Scientist: Which surface does this antibody Fv cover on its target, a toxin from unclassified Candidatus Margulisiibacteriota?

Colleague: A loop near the N-terminus and the neighbouring helices, where hydrophobic side chains lie among glutamates. All structures and binding outcomes here are computed, not measured.

Scientist: I number each chain sequentially. The target is: MKYTFSTHFLERLEERNISIEDVAALVYGEVDTIIVPSKTDEEIYLRLGFIRGKGLAVIVNRVTGVLVTVRRMRTNEERLF

The starting design is: VH: EVKLLESGPGLVAPSESLSITCTISGFSVAKIDVSWIRQPPGKGLEWLGVIQKNGNTYFNSLFKSRLSITRDNSKSQVFLEMDSLQTDDTAMYYCAKAFQRGLFLYWGQGTSVTVSS VL: EIVMTQSPKFMSTSIGDRVNITCKATQNAGNNITWYQQKPGQSPQALIFLVSNLFTGVPARFTGSGSGTDFTLTINNVKSEDLADYFCLQNHGNPRTFGSGTKLEIK

Folding the sequences together gives this model.
């Protein structure tokens, strides 16, 4: 399934100063990633990875392919690496 | 939710100046990059220039000597001014919100400008 | 300036066909290629960015490919609502330049 980028998701990137290229590389690239399933919604996963020294967490709907939101990793998520 | 709306004179005589206003709602005009793009009848799109959120402007070199782009944050408006219009400046004029890497996601509906004697 | 040349200029196709629209750049355009669709009487709408990434709401039958100087938009299983003009945009070099455009008609 190909992932899709909504205008809402892209606005979140601007707000958080995260580049489109980094997100695309994380969700499609072979960068070391950890996939963490949601405890409350089996369609939702977090994709965690480091891009150019920045820890990113991308929230993904695996069924629809929609990128839900993006943020920097939290400290407890960084420990998974 | 970002909306852009162009407003212009419609008809302009040759050698006169053009002034077009882009009114923006749904987002602060001071937080976005706004580009101007035109489309001559039956032809492709031409990028004219941009005003960045920090206030810096950049112009297509083919038009640079004739263009000015300014902004009024209190009115949520961006202005395009073009001097010395000729008939080949007849086009649909758009303002568009530029996202990272010059990606234009939000476009106004466009305003038609005809340059005719 | 990087010139983007599209081909074909015009294409008439049938529902269900596969269509390829190409853009050739005069210089390396990297991966900064966006494809736009402009339906009659409407403003352009972005379909694909960074060569191959789809926006939400764009049908999966639209795909993008290419690198360097050669880029392709492919429409699989063409539908009547695909009647439009299609443009590439490079934002690798300044000024930003649009492709010459392709008019797609449906028979």
């Amino acid at each position: 399934m190909k992932y899709t980028f909504s205008t809402h998701f892209l606005e979140r990137l601007e707000e958080r100063n995260i580049s489109i290229e980094d997100v695309a590389a994380l969700v499609y690239g072979e960068v070391d990633t950890i996939i963490v399933p949601s405890k409350t919604d089996e369609e939702i996963y977090l994709r965690l990875g480091f891009i150019r020294g920045k820890g990113l967490a991308v929230i993904v709907n695996r069924v629809t392919g929609v990128l839900v939101t993006v943020r920097r990793m939290r400290t407890n998520e960084e420990r998974l690496f | 939710e970002v909306k852009l709306l162009e407003s212009g004179p419609g008809l302009v005589a040759p050698s006169e100046s053009l002034s077009i206003t882009c009114t923006i709602s749904g987002f602060s005009v001071a937080k976005i990059d706004v580009s101007w793009i035109r489309q001559p009848p039956g032809k492709g799109l031409e990028w004219l220039g941009v005003i960045q959120k920090n206030g810096n402007t950049y112009f297509n070199s083919l038009f640079k000597s004739r263009l000015s782009i300014t902004r009024d944050n209190s009115k949520s408006q961006v202005f395009l001014e073009m001097d010395s219009l000729q008939t080949d400046d007849t086009a649909m004029y758009y303002c568009a919100k530029a996202f990272q890497r010059g990606l234009f996601l939000y476009w106004g509906q466009g305003t038609s400008v005809t340059v005719s004697s | 300036e990087i010139v983007m040349t599209q081909s074909p200029k015009f294409m008439s196709t049938s529902i269900g066909d596969r269509v390829n629209i190409t853009c050739k750049a005069t210089q390396n355009a990297g991966n900064n290629i966006t494809w736009y669709q402009q339906k009659p009487g409407q403003s352009p709408q972005a379909l694909i960015f960074l060569v191959s990434n789809l926006f939400t709401g764009v049908p999966a039958r639209f795909t993008g490919s290419g690198s360097g100087t050669d880029f392709t938009l492919t429409i699989n299983n063409v539908k009547s609502e695909d009647l439009a003009d299609y443009f590439c945009l490079q934002n690798h070099g300044n000024p930003r330049t649009f492709g010459s455009g392709t008019k797609l008609e449906i028979k």

Does light-chain Asn32 to Ser, in CDR-L1, leave binding better or worse?

Colleague: Neither; predicted binding looks about equal. Asn32 only grazes target Glu21 and serine makes no lasting contact, so little seems at stake. Asn32 stays.

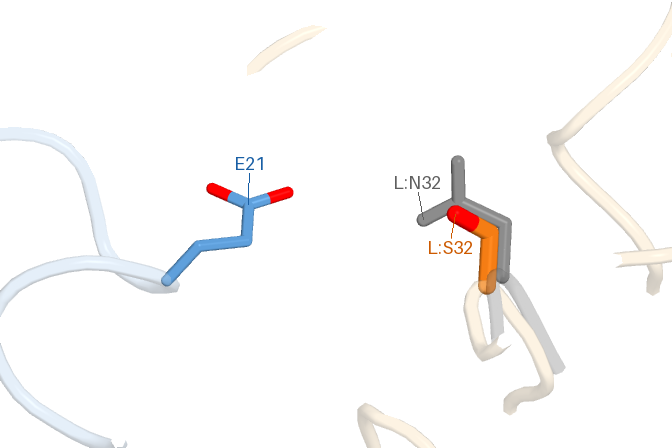
Light-chain Asn32 to Ser near target Glu21, with the old side chain gray, the new one orange and target residues blue. In every panel, a dashed line is a polar contact in that particular model; the text follows the consensus of the predictions, so the two can differ.

Scientist: Is the variant with heavy-chain Arg101 to Met, in CDR-H3, and light-chain Asn53 to Thr, in CDR-L2, an improvement?

Colleague: No, it's predicted to be on par, and neither is kept. Methionine gives up arginine's salt bridge to target Glu21 but lies against Ile20 as well as Glu21, perhaps compensating. Threonine, like asparagine, rests on target Phe5.

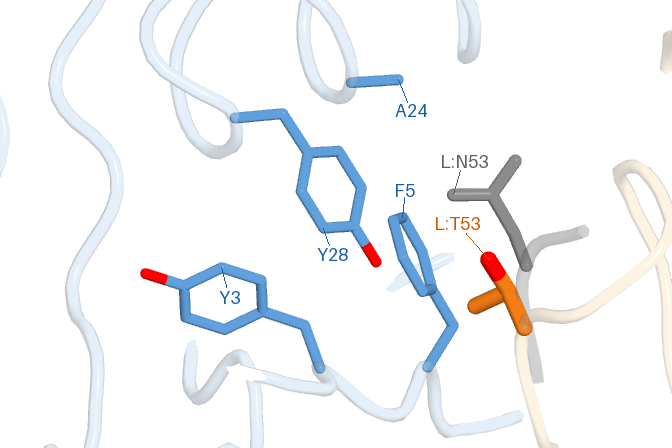
Light-chain Asn53 to Thr, with target Tyr3, Phe5, Ala24 and Tyr28.

Scientist: Are heavy-chain Phe99 to Leu and Tyr106 to Phe, in CDR-H3, plus light-chain Thr56 to Asp, in CDR-L2, neutral together?

Colleague: No, they're predicted to be detrimental and are dropped. The variant has no reliable placement, so only the old contacts offer clues. Phe99 covers target Leu10 and Glu14, Tyr106 hydrogen-bonds to target Thr7 and Glu11, and Thr56 to target Thr4, Phe5 and Ser6. Losing two hydroxyl groups may be the cost.

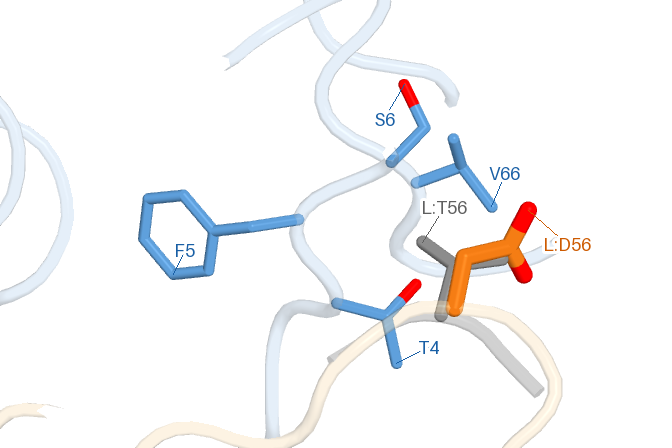
Light-chain Thr56 to Asp, with target Thr4, Phe5, Ser6 and Val66.

Scientist: Should heavy-chain Gln100 to Arg, in CDR-H3, with light-chain Leu50 to Gln and Leu54 to Pro, in CDR-L2, enhance or reduce affinity?

Colleague: They're expected to reduce it, so the start stands. Again the docking is uncertain. Originally, Gln100 hydrogen-bonds to the target backbone at Ile18 and Ile20, Leu50 touches target Ile20 and Glu21, and Leu54 pairs backbones with target Phe5. Proline could disrupt that pairing, though any of the three might be responsible.

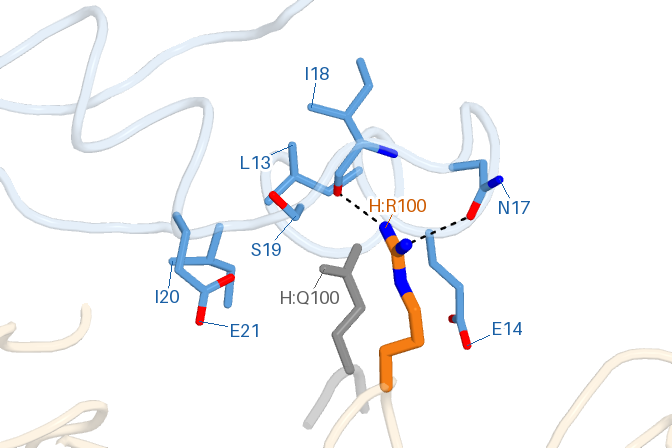
Heavy-chain Gln100 to Arg, with target residues including Glu14, Ile18, Ser19 and Ile20.

Scientist: Tell me whether heavy-chain Phe99 to Leu alone binds better or worse.

Colleague: About equally, by prediction, so Phe99 stays. Leucine covers the same target Leu10 and Glu14, while the salt bridge to Glu14 passes from heavy-chain Lys97 to Lys53. The ring seems dispensable, and this replacement alone doesn't account for the earlier setback.

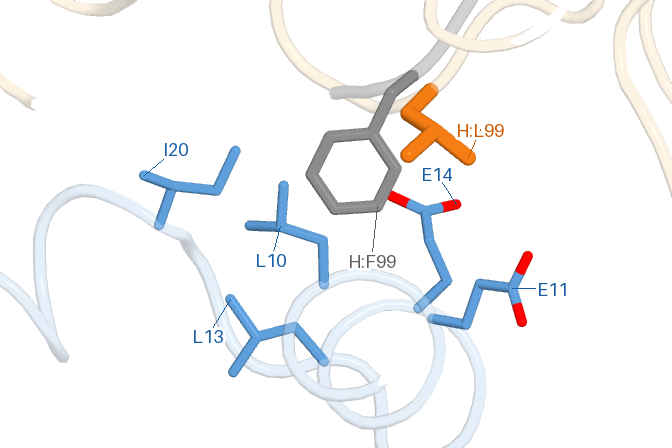
Heavy-chain Phe99 to Leu, with target Leu10, Glu11, Leu13, Glu14 and Ile20.

Scientist: Do light-chain Asn53 to Leu and Leu54 to Ala improve on the best design so far?

Colleague: Yes, they're a predicted improvement, and both carry forward. Leu53 keeps target Phe5 and also reaches Tyr28, aromatic neighbours that plausibly suit a hydrophobic side chain. Ala54 preserves the backbone hydrogen bond to target Phe5. Their separate contributions are unknown.

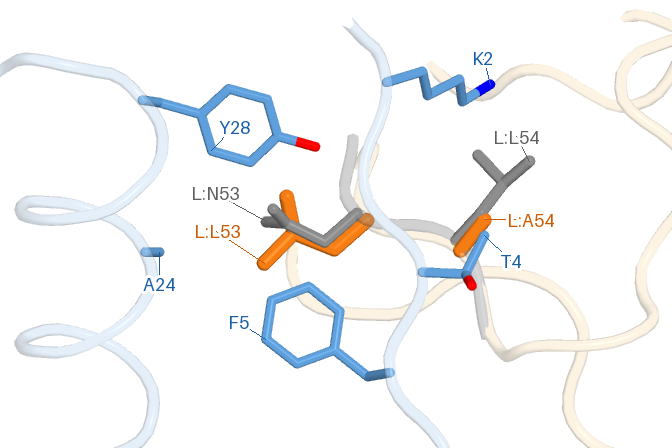
Light-chain Asn53 to Leu and Leu54 to Ala, with target Lys2, Thr4, Phe5, Ala24 and Tyr28.

Scientist: Is heavy-chain Tyr106 to Lys with light-chain Leu50 to Val a neutral change?

Colleague: No, it's modelled as detrimental, so both revert. Tyrosine's hydrogen bond to target Glu11 disappears, and lysine forms no steady contact despite its complementary charge. Valine still touches target Ile20, as leucine does. I suspect the lost tyrosine, but it isn't tested alone.

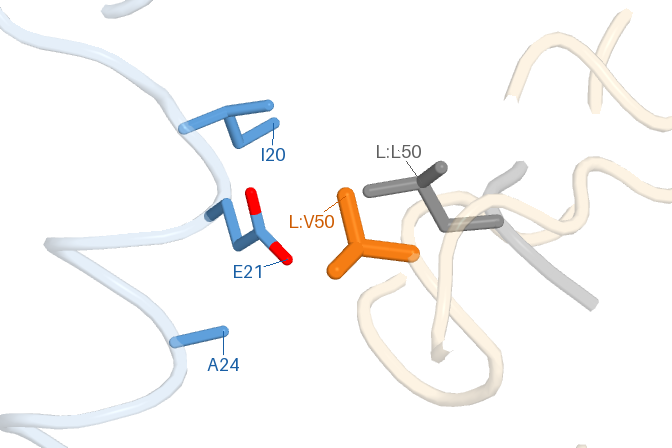
Light-chain Leu50 to Val, with target Ile20, Glu21 and Ala24.

Scientist: Is light-chain Ser52 to Trp, in CDR-L2, expected to enhance or reduce affinity?

Colleague: It's expected to enhance it, and joins the best design so far. Serine has no stable contact, whereas tryptophan lies against target Tyr28, and light-chain Leu53 now meets target Ala24. The large ring probably extends the buried hydrophobic surface.

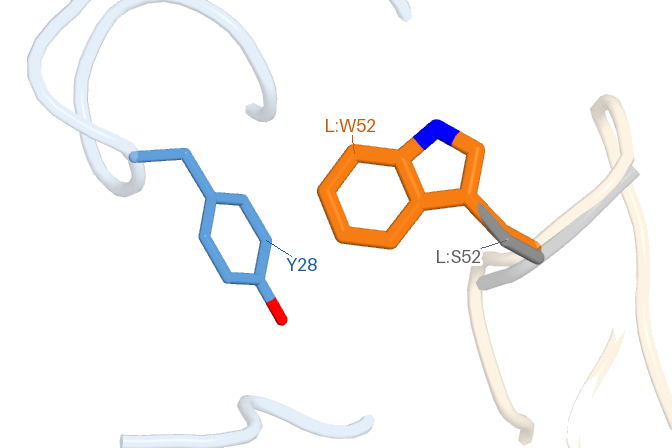
Light-chain Ser52 to Trp beside target Tyr28.

Scientist: Does heavy-chain Arg101 to Met with light-chain Phe55 to Tyr, in CDR-L2, leave binding better or worse?

Colleague: Far worse in the prediction, and both are discarded. Methionine again trades the salt bridge to target Glu21 for contact with Ile20. Phe55 sits against target Leu10, but tyrosine shifts to Phe5. Since methionine was tolerated in another pairing, I suspect the added hydroxyl fits poorly in this hydrophobic spot.

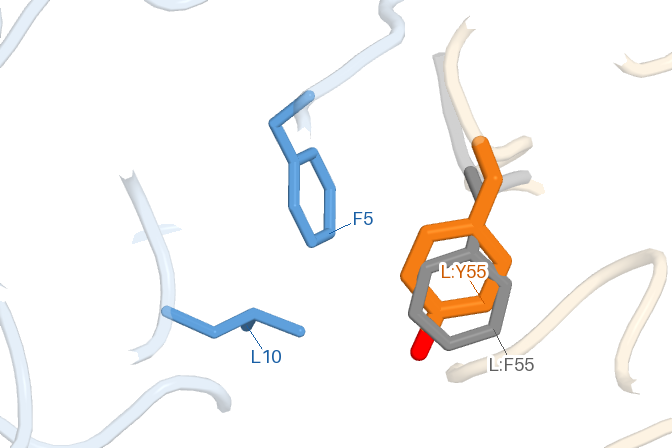
Light-chain Phe55 to Tyr, with target Phe5 and Leu10.

Scientist: Is heavy-chain Ala98 to Val, in CDR-H3, an improvement?

Colleague: Yes, a computed improvement, and it's kept. Both residues merely brush target Glu14, so the contacts don't explain it. The branched side chain might steady the loop.

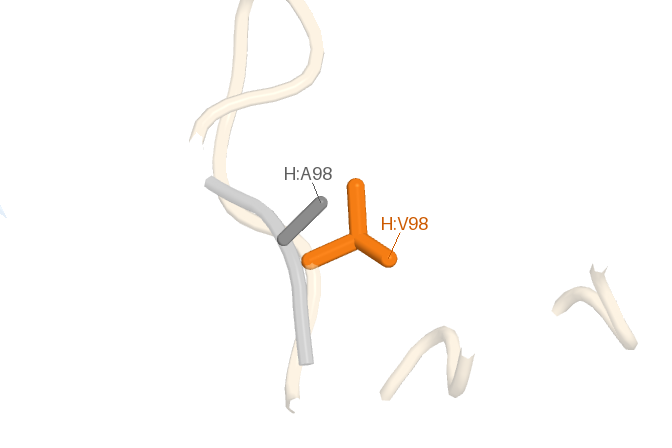
Heavy-chain Ala98 to Val, with no target residue close enough to draw.

Scientist: Is light-chain Thr56 to Trp neutral for binding?

Colleague: No, it's predicted to be strongly detrimental, so Thr56 stays. Tryptophan keeps the backbone pairing with target Phe5 and touches Ser6 and Val66, but loses threonine's hydrogen bonds to target Thr4 and the Ser6 backbone. Extra bulk apparently can't substitute for a small, well-placed hydroxyl.

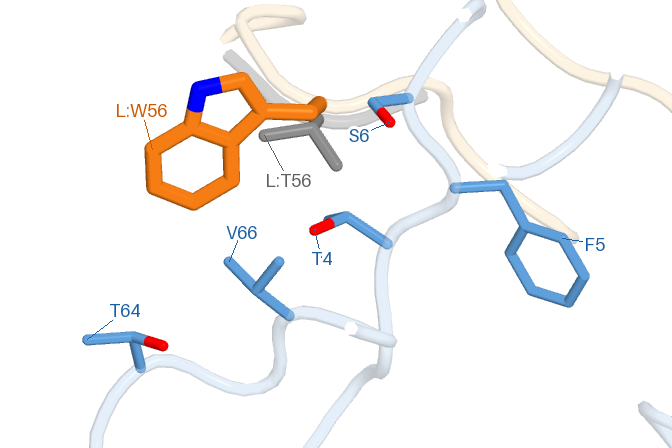
Light-chain Thr56 to Trp, with target Thr4, Phe5, Ser6, Thr64 and Val66.

Scientist: Should heavy-chain Phe27 to Leu, in CDR-H1, and Leu105 to Asn, in CDR-H3, with light-chain Thr56 to Arg, enhance or reduce affinity?

Colleague: They're expected to reduce it sharply, and none is kept. Leu27 loses phenylalanine's contact with target Glu11, and position 105 moves from target Thr7 to Leu10, putting a polar group against a hydrophobic one. Arg56 forfeits the same hydrogen bonds as tryptophan, a likely contributor, though the blame may be shared.

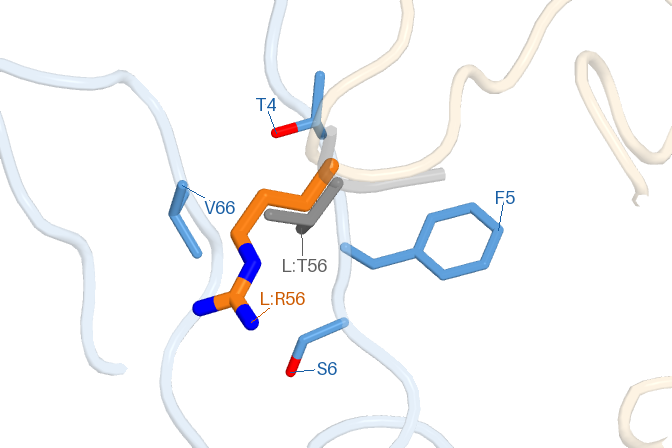
Light-chain Thr56 to Arg, with target Thr4, Phe5, Ser6 and Val66.

Scientist: Tell me whether heavy-chain Arg101 to Tyr, with light-chain Ile33 to Val, in CDR-L1, and Phe55 to Leu, binds better or worse.

Colleague: Better, as modelled, and all three carry forward. In place of the salt bridge, Tyr101 hydrogen-bonds to target Ser19 and Glu21 and lies against Ile20 and Glu21. A ring with a hydroxyl plausibly suits that mixed surface, though the gain can't be assigned to it alone. Position 33 makes no steady contact either way, and Leu55 only skims target Thr4, Phe5 and Leu10.

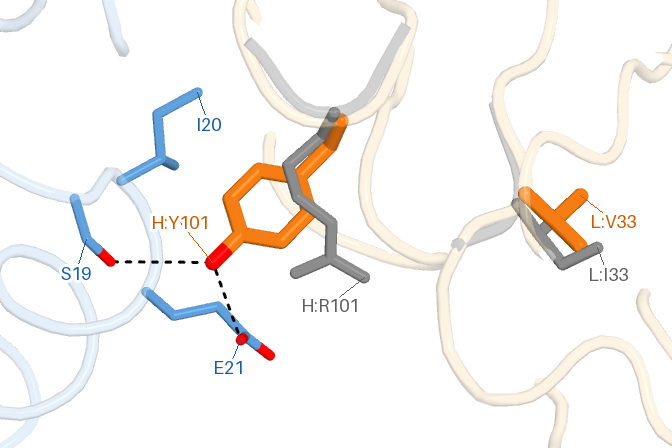
Heavy-chain Arg101 to Tyr and light-chain Ile33 to Val, with target Ser19, Ile20 and Glu21.

Scientist: Does light-chain Leu55 to Gly improve on the best design so far?

Colleague: No, it's a large predicted step backward, so Leu55 stays. The faint contact with target Leu10 goes, and heavy-chain Phe99 and Tyr106 no longer rest against target Glu11. Glycine may leave a cavity or loosen the loop, so even a lightly touching residue can matter.

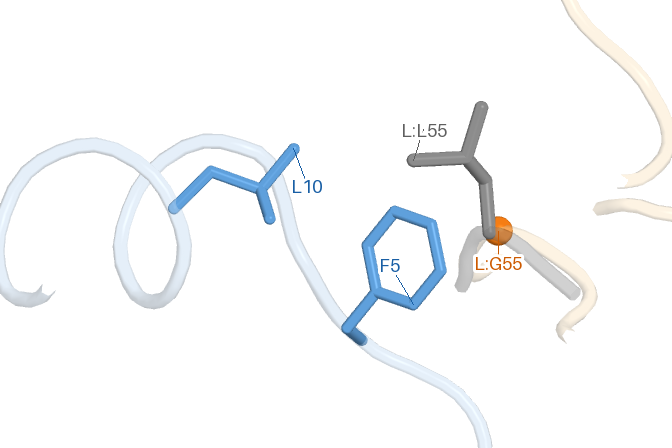
Light-chain Leu55 to Gly, with target Phe5 and Leu10.

Scientist: Are heavy-chain Phe104 to Met, in CDR-H3, and light-chain Asn94 to Thr, in CDR-L3, neutral together?

Colleague: Yes, neutral by prediction, and neither is adopted. Neither position holds a contact with the target before or after, which probably explains it.

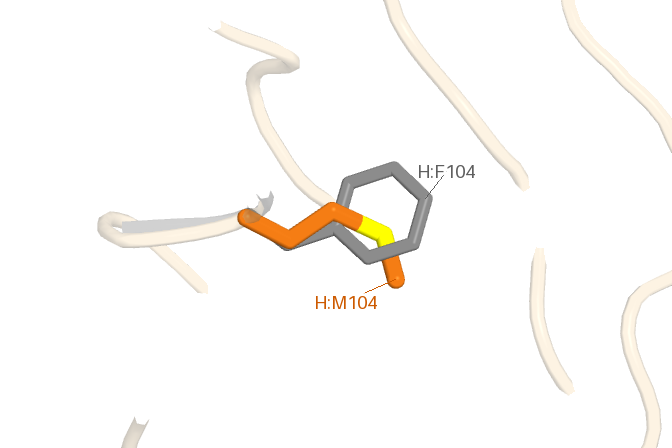
Heavy-chain Phe104 to Met, with no target residue near enough to show.

Scientist: Which design comes out best overall?

Colleague: The one with heavy-chain Val98 and Tyr101 and light-chain Val33, Trp52, Leu53, Ala54 and Leu55. It's predicted to bind far better than the start, with a confidently modelled interface.

Its sequence is: VH: EVKLLESGPGLVAPSESLSITCTISGFSVAKIDVSWIRQPPGKGLEWLGVIQKNGNTYFNSLFKSRLSITRDNSKSQVFLEMDSLQTDDTAMYYCAKVFQYGLFLYWGQGTSVTVSS VL: EIVMTQSPKFMSTSIGDRVNITCKATQNAGNNVTWYQQKPGQSPQALIFLVWLALTGVPARFTGSGSGTDFTLTINNVKSEDLADYFCLQNHGNPRTFGSGTKLEIK

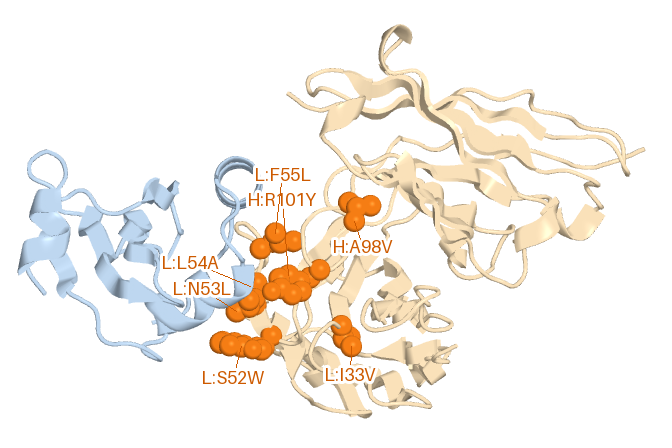
The whole final complex, with the target pale blue, the binder pale orange and side chains that differ from the start as orange spheres.

Scientist: So what does this target want from a binder?

Colleague: The predictions favor an interface carried mainly by CDR-L2 and CDR-H3. On the light chain, that means hydrophobic Phe49, Leu50 and Leu53 over target Phe5, Ile20 and Ala24, and Trp52 against target Tyr28. Position 54 needs a backbone able to pair with target Phe5, position 55 leucine or phenylalanine, and position 56 threonine for its hydrogen bonds to the target loop.

On the heavy chain, they favor valine at 98, a hydrophobe at 99 over target Leu10, Lys97 beside target Glu14, and Gln100 bonding to the target backbone. Tyrosines at 101 and 106 meet target Glu21 and Glu11.

They argue against glycine at light-chain 55 and bulk at 56. Less certainly, since these came with other replacements, they disfavor proline at light-chain 54, tyrosine at 55, charge at 56, and giving up heavy-chain Tyr106.